An antibody Fv against a Bacteroidota short chain dehydrogenase

The starting antibody covered a helix and neighbouring loops of a short chain dehydrogenase from Bacteroidota, a surface of aromatic side chains bordered by lysines.

Target, possibly a single domain: MKKTIFITGASTGMGKATAIFFQQKGWNVIPTMRNPDKETDLSQLENVILLPLDVTDPGMIKSAVTKAISIHSVDVVFNNAG

Starting Fv: VH: QVQLQESGPGLVKPSETLSLTCTVSGFSLSGRLLHWVRQAPGKGLEWLGVILNKDVAVYNTPFTSRLTISVDTSKNQFSLKLSSVTAADTAVYYCARDDEQGIAHWGQGTLVTVSS VL: EIVLTQSPDFQSVTPKEKVTITCRASQSVLDELHWYQQKPDQSPKLLIKHASQLLSGIPSRFSGSGSGTDFTLTINSLEAEDAATYYCQQNLILPLTFGQGTKLEIK

Computed backbone of the complex, before any changes:
């Protein structure tokens, strides 16, 4: 069964690089960001499901984690966002 | 039939830019993790960085200000540029391809000596 | 950054002996730990992927075990051709890192 990584702050920089790295390793990837509708590179990749997340909003954190767990068993959480 | 071959000058002067090219065959560069790894004489393996696609690369922390890794798909090549070199950059440089099985495909390596 | 510490750094060994090399990670890498063999003047060769999976063509005397932070490479009955330097490498967290290496020499 494919492993799954959940990534915060995945729209740019190291978060986006990590998403691409794990996608190419054959993982399921759940990259999160404030405005997933604006993301066009990651959304085209196989096994990638984007979720909205503003890490300063505890309600959004709980919502994103709950949604991620409902989709896949999450093996790794990469907290890239500050 | 996956093959990688490093090429470039064997001697580079201090403060100049080390420039290497890896020519590949037997696979498409697109969608592959492509690495550079080096080994100073008598020392261990040091991971330099990986290029994920033409716009995204990740470098090992000591090299973030000096290292550029890039890809030219029209030539089946990816390259390394390391600026402001010193004698500490003398090493054998390897290009390599990662797949879901780890870094399984390596070039034969090319020695680069940094000396006046 | 994940630091991998191998033990021993060096070992002089007799053919047919069992050899054990360890790799300890500074934090869990799950099973994303690979082993490489490097003979003098050659490129590294991937022996074992994902802690315990031998690559095709690798002799069955080689085995790997472990998960999380503690990993072991075993050579069950050493042959002269196994004299080499062995590296562990974690493949979970960027930047990728190698252990410092373990050199095996024939007595």
């Amino acid at each position: 069964m494919k492993k799954t990584i959940f990534i915060t702050g995945a729209s740019t920089g190291m978060g986006k690089a990590t998403a691409i790295f794990f996608q190419q390793k054959g993982w399921n990837v759940i990259p999160t960001m404030r405005n997933p509708d604006k993301e066009t590179d990651l959304s085209q990749l196989e096994n990638v499901i984007l979720l909205p997340l503003d890490v300063t909003d505890p309600g959004m954190i709980k919502s994103a984690v709950t949604k991620a767990i409902s989709i896949h068993s999450v093996d790794v959480v990469f907290n890239n966002a500050g | 039939q996956v093959q990688l071959q490093e090429s470039g000058p064997g001697l580079v002067k201090p403060s100049e830019t080390l420039s290497l090219t890896c020519t590949v065959s037997g696979f498409s560069l697109s969608g592959r993790l492509l690495h550079w790894v080096r080994q100073a004489p008598g020392k261990g393996l040091e991971w330099l960085g990986v290029i994920l696609n033409k716009d995204v690369a990740v470098y090992n922390t000591p090299f973030t200000s000096r290292l550029t890794i890039s890809v030219d798909t029209s030539k089946n090549q990816f390259s390394l540029k390391l600026s402001s070199v010193t004698a500490a950059d003398t090493a054998v440089y390897y290009c390599a391809r990662d797949d879901e099985q780890g870094i399984a495909h390596w070039g034969q390596g090319t020695l680069v000596t940094v000396s006046s | 950054e994940i630091v991998l510490t191998q033990s021993p750094d060096f070992q002089s060994v007799t053919p047919k002996e069992k050899v054990t090399i360890t790799c300890r990670a500074s934090q869990s890498v799950l099973d994303e730990l690979h082993w490489y063999q490097q003979k003098p003047d050659q490129s590294p060769k991937l022996l074992i992927k994902h802690a315990s999976q031998l690559l095709s063509g690798i002799p069955s005397r080689f085995s790997g075990s472990g998960s999380g932070t503690d990993f072991t490479l075993t050579i069950n009955s050493l042959e002269a051709e196994d004299a080499a330097t062995y590296y562990c490498q974690q493949n979970l967290i960027l930047p990728l890192t190698f252990g410092q290496g373990t050199k095996l020499e024939i007595k």

Every structure and verdict on binding came from a computed prediction of the interface, not a measurement. Numbering is sequential along each chain; binder residues are marked VH or VL, and all others are the target's.

Initially, binder leucines lay against Phe21, Phe22 and Trp27, while VL Asp31 paired with Lys3, and VL Glu32 with Lys3 and Lys25. Each mutant was built from the incumbent, the best design so far, and its edits were carried forward only if it took that place.

1. The mutant bearing VL N91D/L92F/L94P was predicted to bind about as well as the incumbent. VL Asp91 replaced a backbone hydrogen bond to Lys25 with a salt bridge, VL Phe92 kept Trp27 but exchanged Phe22 for Val76, and VL Pro94 stayed on Phe21. Gains and losses may have cancelled.

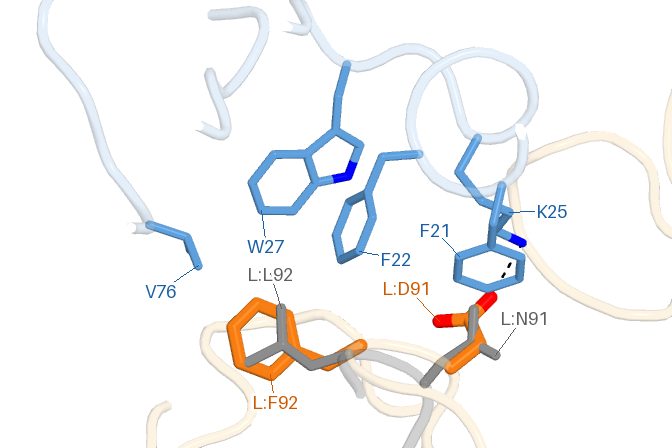
VL L92F/N91D beside Phe22, Lys25, Trp27 and Val76, with old side chains gray, new ones orange and target residues blue. Dashes in these pictures mark polar contacts in a single prediction; a bond that most other predictions lack is treated as absent in the text.

2. On this prediction, VH E100K with VL L92F left binding about the same. The antibody sat differently: VH Lys100 left Lys25 to graze the target's C-terminus, and VL Phe92 left Phe22 and Trp27 to brush Lys16, Ala17 and Ile20. Such sparse contacts did not explain the tie.

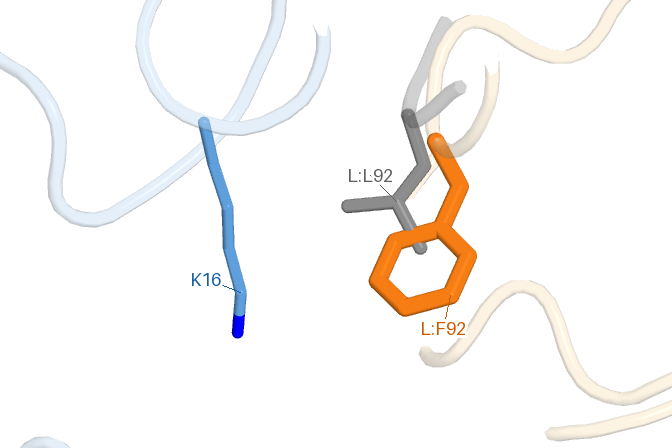
VL L92F near Lys16, with the old binder laid onto the new pose.

3. Modelling VH N53L with VL L94W suggested better binding, and this mutant became the incumbent. VH Leu53 rested on Ile20, which asparagine had only grazed. VL Trp94 kept Phe21, reached Met14 and Phe78, and hydrogen-bonded to Thr18. A broad ring with a hydrogen-bond donor plausibly suited this largely nonpolar patch, though either edit could have contributed.

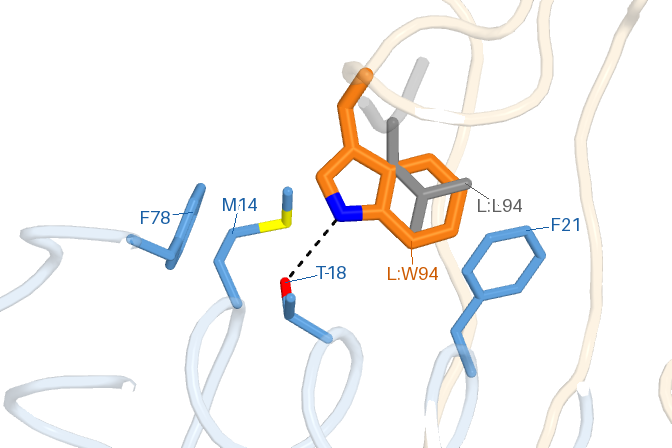
VL L94W with Met14, Thr18, Phe21 and Phe78.

4. Predicted affinity for VH Q101G with VL L55E went up, making a new incumbent. Neither position had been in steady contact; afterwards VH Gly101 just brushed Lys25 and VL Glu55 remained uninvolved. Elsewhere, VH Leu53 gained Asp41, while VH Gly31 lost its backbone hydrogen bond to Gln24. The contacts offered no clear explanation.

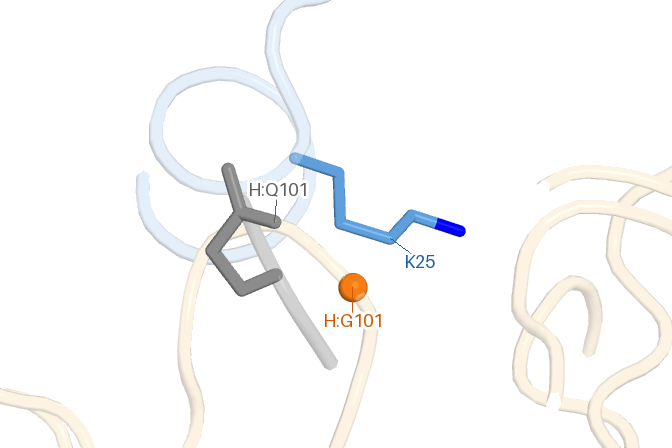
VH Q101G near Lys25, with the old binder laid onto the new pose.

5. With VH L53D and VL D31W/N91Y, affinity was expected to fall sharply. No reliable pose emerged. The replaced residues had supplied, respectively, packing on Ile20 and Asp41, a salt bridge to Lys3, and contacts with Phe21 and Lys25. Placing an acid near Asp41 while removing one beside Lys3 was plausibly unfavorable.

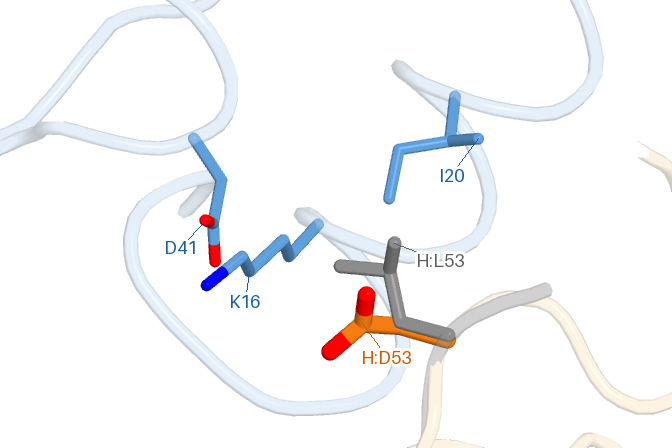
VH L53D with Lys16, Ile20 and Asp41, the mutant laid onto the earlier pose.

6. The mutant bearing VH G31D and VL L30P was predicted to bind far worse than the incumbent. VH Asp31 grazed Gln24 as glycine had, and VL Pro30 lost faint contacts with Lys3, Trp27 and Val76. These small changes did not explain the drop, although losing glycine or adding proline can distort a loop.

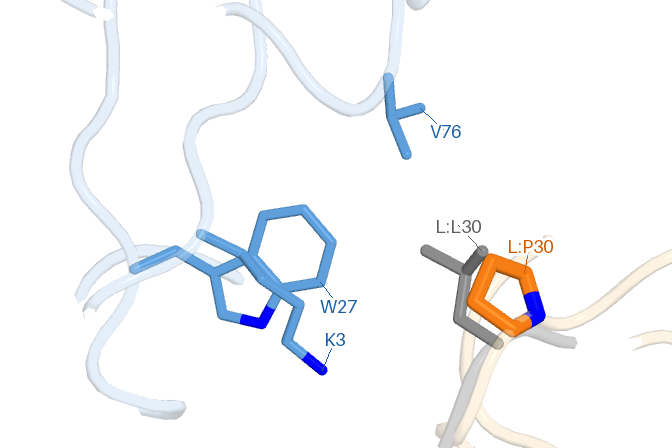
VL L30P with Lys3, Trp27 and Val76.

7. In the model, VH G31L with VL L92R made binding much weaker. The antibody could not be placed with confidence. VL Leu92 had covered Phe22 and Trp27, where a charge would probably be costly to bury, but added bulk at VH 31, beside Gln24, may also have mattered.

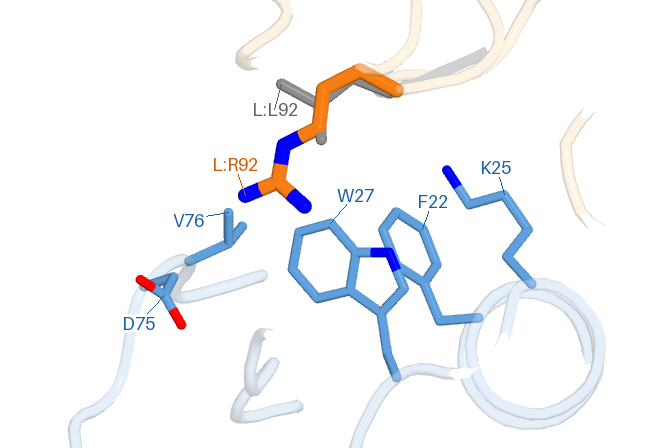
VL L92R with Phe22, Lys25 and Trp27, the mutant laid onto the earlier pose.

8. Modelling VH L33Q/V58I with VL W94F suggested much poorer binding. The pose was uncertain. VH Leu33 had lain against Phe21 and Gln24, and VH Val58 against Met14. Glutamine may have been too polar beside Phe21, and VL Phe94 lacked the donor that tryptophan offered Thr18.

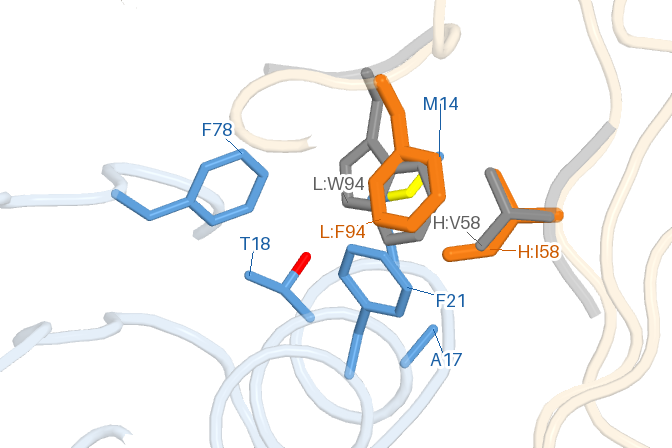
VL W94F and VH V58I with Met14, Thr18 and Phe21, the mutant laid onto the earlier pose.

9. Predicted affinity for VH V56I/E100R with VL N91D rose, and this mutant became the incumbent. VL Asp91 gave up Phe21 but kept the backbone hydrogen bond to Lys25, adding packing and a salt bridge there. VH Ile56 stayed on Lys16 and Ala17, and VH Arg100 settled against Lys25 despite the like charge of nearby Lys2. VH Lys54 gained a salt bridge to Asp41, VH Leu53 traded its packing for a backbone hydrogen bond to Gln24, and VL Trp94 lost Phe78. The new charge pairs may have helped, but VL N91D had also appeared in mutant 1 without a net gain.

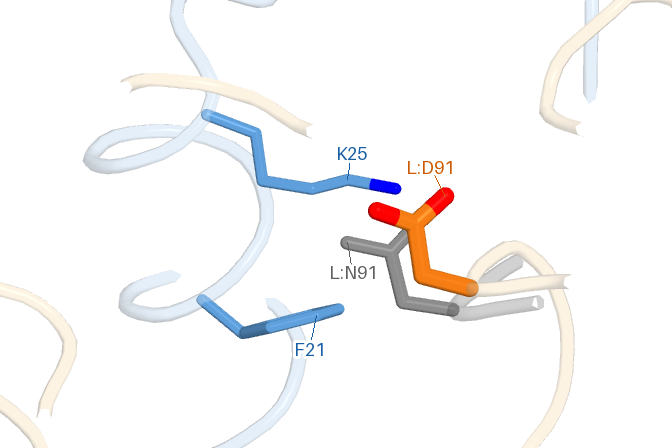
VL N91D with Phe21 and Lys25.

10. With VH L33H/L53T and VL L92I, affinity was expected to drop steeply. The antibody shifted away from the aromatic patch: VH His33 bonded to the Leu50 backbone, VH Thr53 met Ile49, and VL Ile92 lay on Gly59, Lys62 and Ser63. The replaced leucines may have helped hold the original pose.

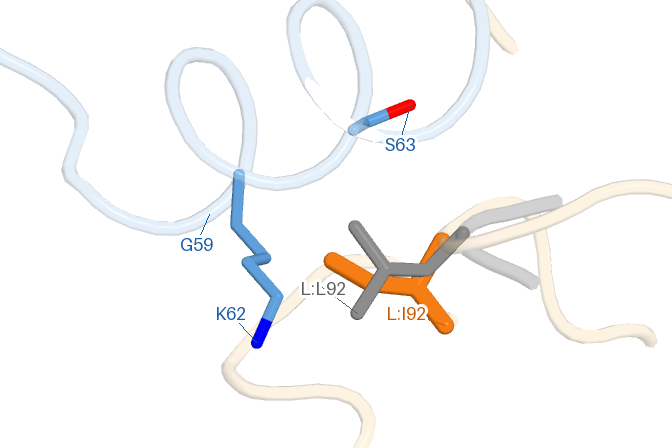
VL L92I with Gly59, Lys62 and Ser63, the old binder laid onto the new pose.

11. The mutant bearing VH R100H and VL L92N was predicted to hold the target far less well. VH His100 exchanged Lys25 packing for a hydrogen bond to the Gln24 backbone, and VL Asn92 only skimmed Phe22 and Trp27. Poorer nonpolar cover of those rings was a likely cost, alongside loss of the salt bridge between VH Lys54 and Asp41.

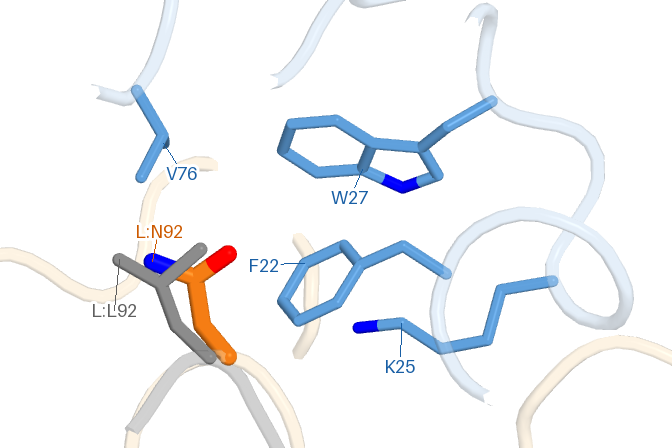
VL L92N with Phe22, Lys25, Trp27 and Val76.

12. On this prediction, VH L33I with VL D31T/E32F weakened binding greatly. No dependable pose was found. The VL edits removed acids that had paired with Lys3 and Lys25, probably leaving that positive edge poorly matched; the branching of VH Ile33 may also have fitted Phe21 less well.

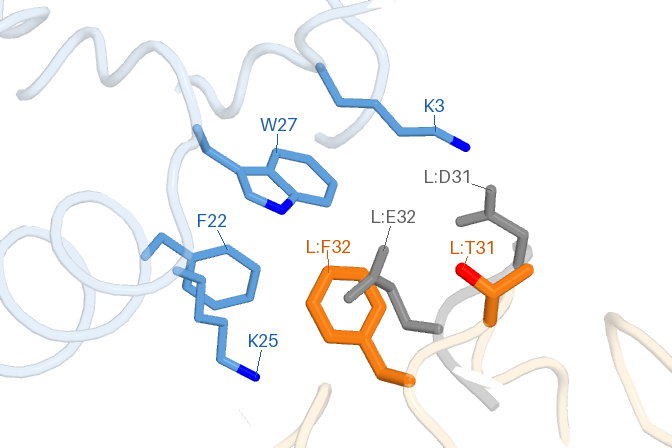
VL E32F/D31T with Lys3, Phe22, Lys25 and Trp27.

13. Modelling VH L52Y/V58F/R100L pointed to far poorer binding. The antibody's placement was unresolved. Previously VH Leu52 had fitted against Ala17, Ile20 and Phe21, VH Val58 against Met14, and VH Arg100 against Lys25. The larger aromatic rings may have crowded the helix.

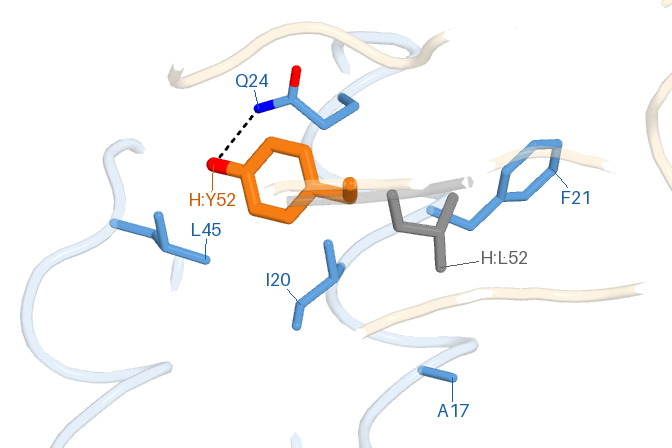
VH L52Y with Ala17, Ile20, Phe21 and Gln24.

14. Predicted affinity for VH L33R with VL D31S fell a long way. In a changed pose, VH Arg33 left Phe21 and Gln24 for Pro52 and the Leu50 backbone, while VL Ser31 hydrogen-bonded to Asp57 in place of the Lys3 salt bridge. The original site probably suited a nonpolar residue and an acid better.

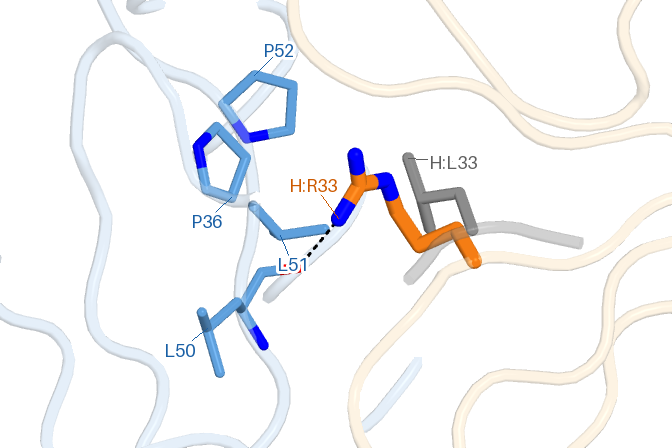
VH L33R with Leu50 and Pro52, the old binder laid onto the new pose.

15. With VH R32Y/L52Y, affinity was expected to decline sharply. VH Tyr32 grazed Gln24 as arginine had. VH Tyr52 kept Ile20 but traded Ala17 and Phe21 for Gln24, and VH Lys54 lost its salt bridge to Asp41. As in mutant 13, tyrosine may have been too large for the leucine's place.

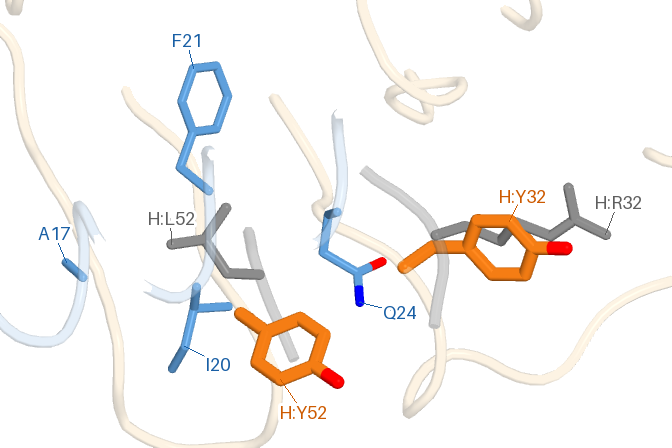
VH L52Y/R32Y with Ala17, Ile20, Phe21 and Gln24.

16. The mutant bearing VH L33W/R100Y and VL E32Q was predicted to bind much worse than the incumbent. The antibody relocated, with VH Trp33 on Leu51, VH Tyr100 around Pro36 and Pro52, and VL Gln32 on Met60. Extra bulk at Phe21 and loss of the charge facing Lys3 and Lys25 could each have disfavored the old site.

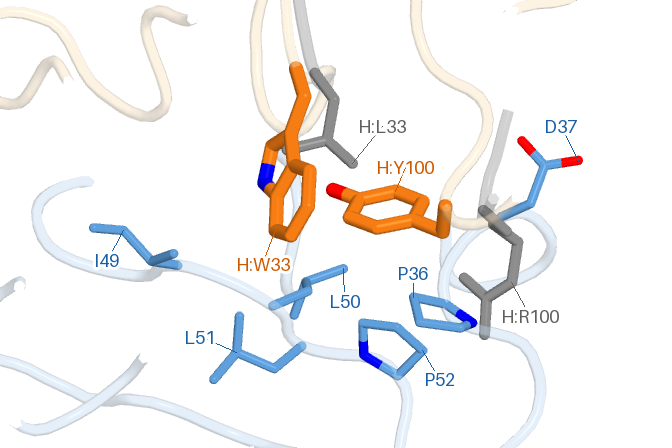
VH R100Y/L33W with Pro36, Leu51 and Pro52, the old binder laid onto the new pose.

17. In the model, VL D91E/L96Y made binding far weaker. VL Glu91 retained the Lys25 salt bridge but lost the packing and backbone hydrogen bond there, while VL Tyr96 lay on Phe21 as leucine had. The longer acid, the larger ring or both may have spoiled a close fit.

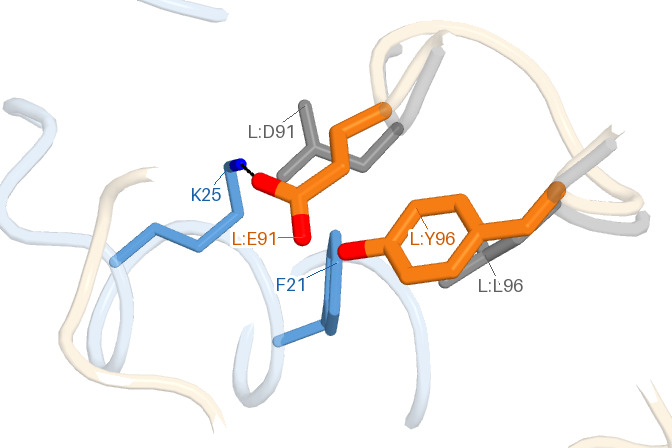
VL D91E/L96Y with Phe21 and Lys25.

Mutant 9 was the best design overall, carrying VH N53L/V56I/E100R/Q101G and VL L55E/N91D/L94W. It was predicted to bind far better than the start, with a confidently modelled interface.

Final Fv: VH: QVQLQESGPGLVKPSETLSLTCTVSGFSLSGRLLHWVRQAPGKGLEWLGVILLKDIAVYNTPFTSRLTISVDTSKNQFSLKLSSVTAADTAVYYCARDDRGGIAHWGQGTLVTVSS VL: EIVLTQSPDFQSVTPKEKVTITCRASQSVLDELHWYQQKPDQSPKLLIKHASQLESGIPSRFSGSGSGTDFTLTINSLEAEDAATYYCQQDLIWPLTFGQGTKLEIK

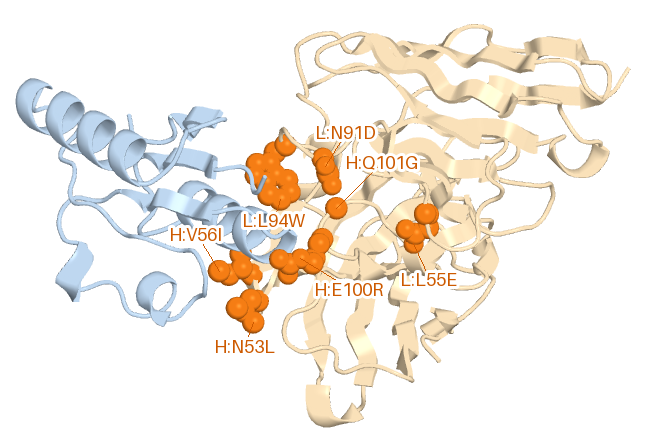
The final complex, with the target pale blue, the binder pale orange and side chains that differ from the start as orange spheres.

The predictions favored a nonpolar centre with charge pairs around it, although no edit was tested alone. At the centre, they favored leucine at VH 33, VH 52 and VL 96 around Phe21, leucine at VL 92 on Phe22 and Trp27, and tryptophan at VL 94 reaching Met14 and Thr18, with aliphatic residues at VH 53, 56 and 58. At the edge, they favored VL Asp31, VL Glu32 and VL Asp91 facing Lys3 and Lys25, and VH Lys54 facing Asp41. They disfavored mutants that removed the acids at VL 31 or 32, replaced VH Gly31 or VH Leu33, put tyrosine at VH 52 or VL 96, or made VL 92 polar or charged.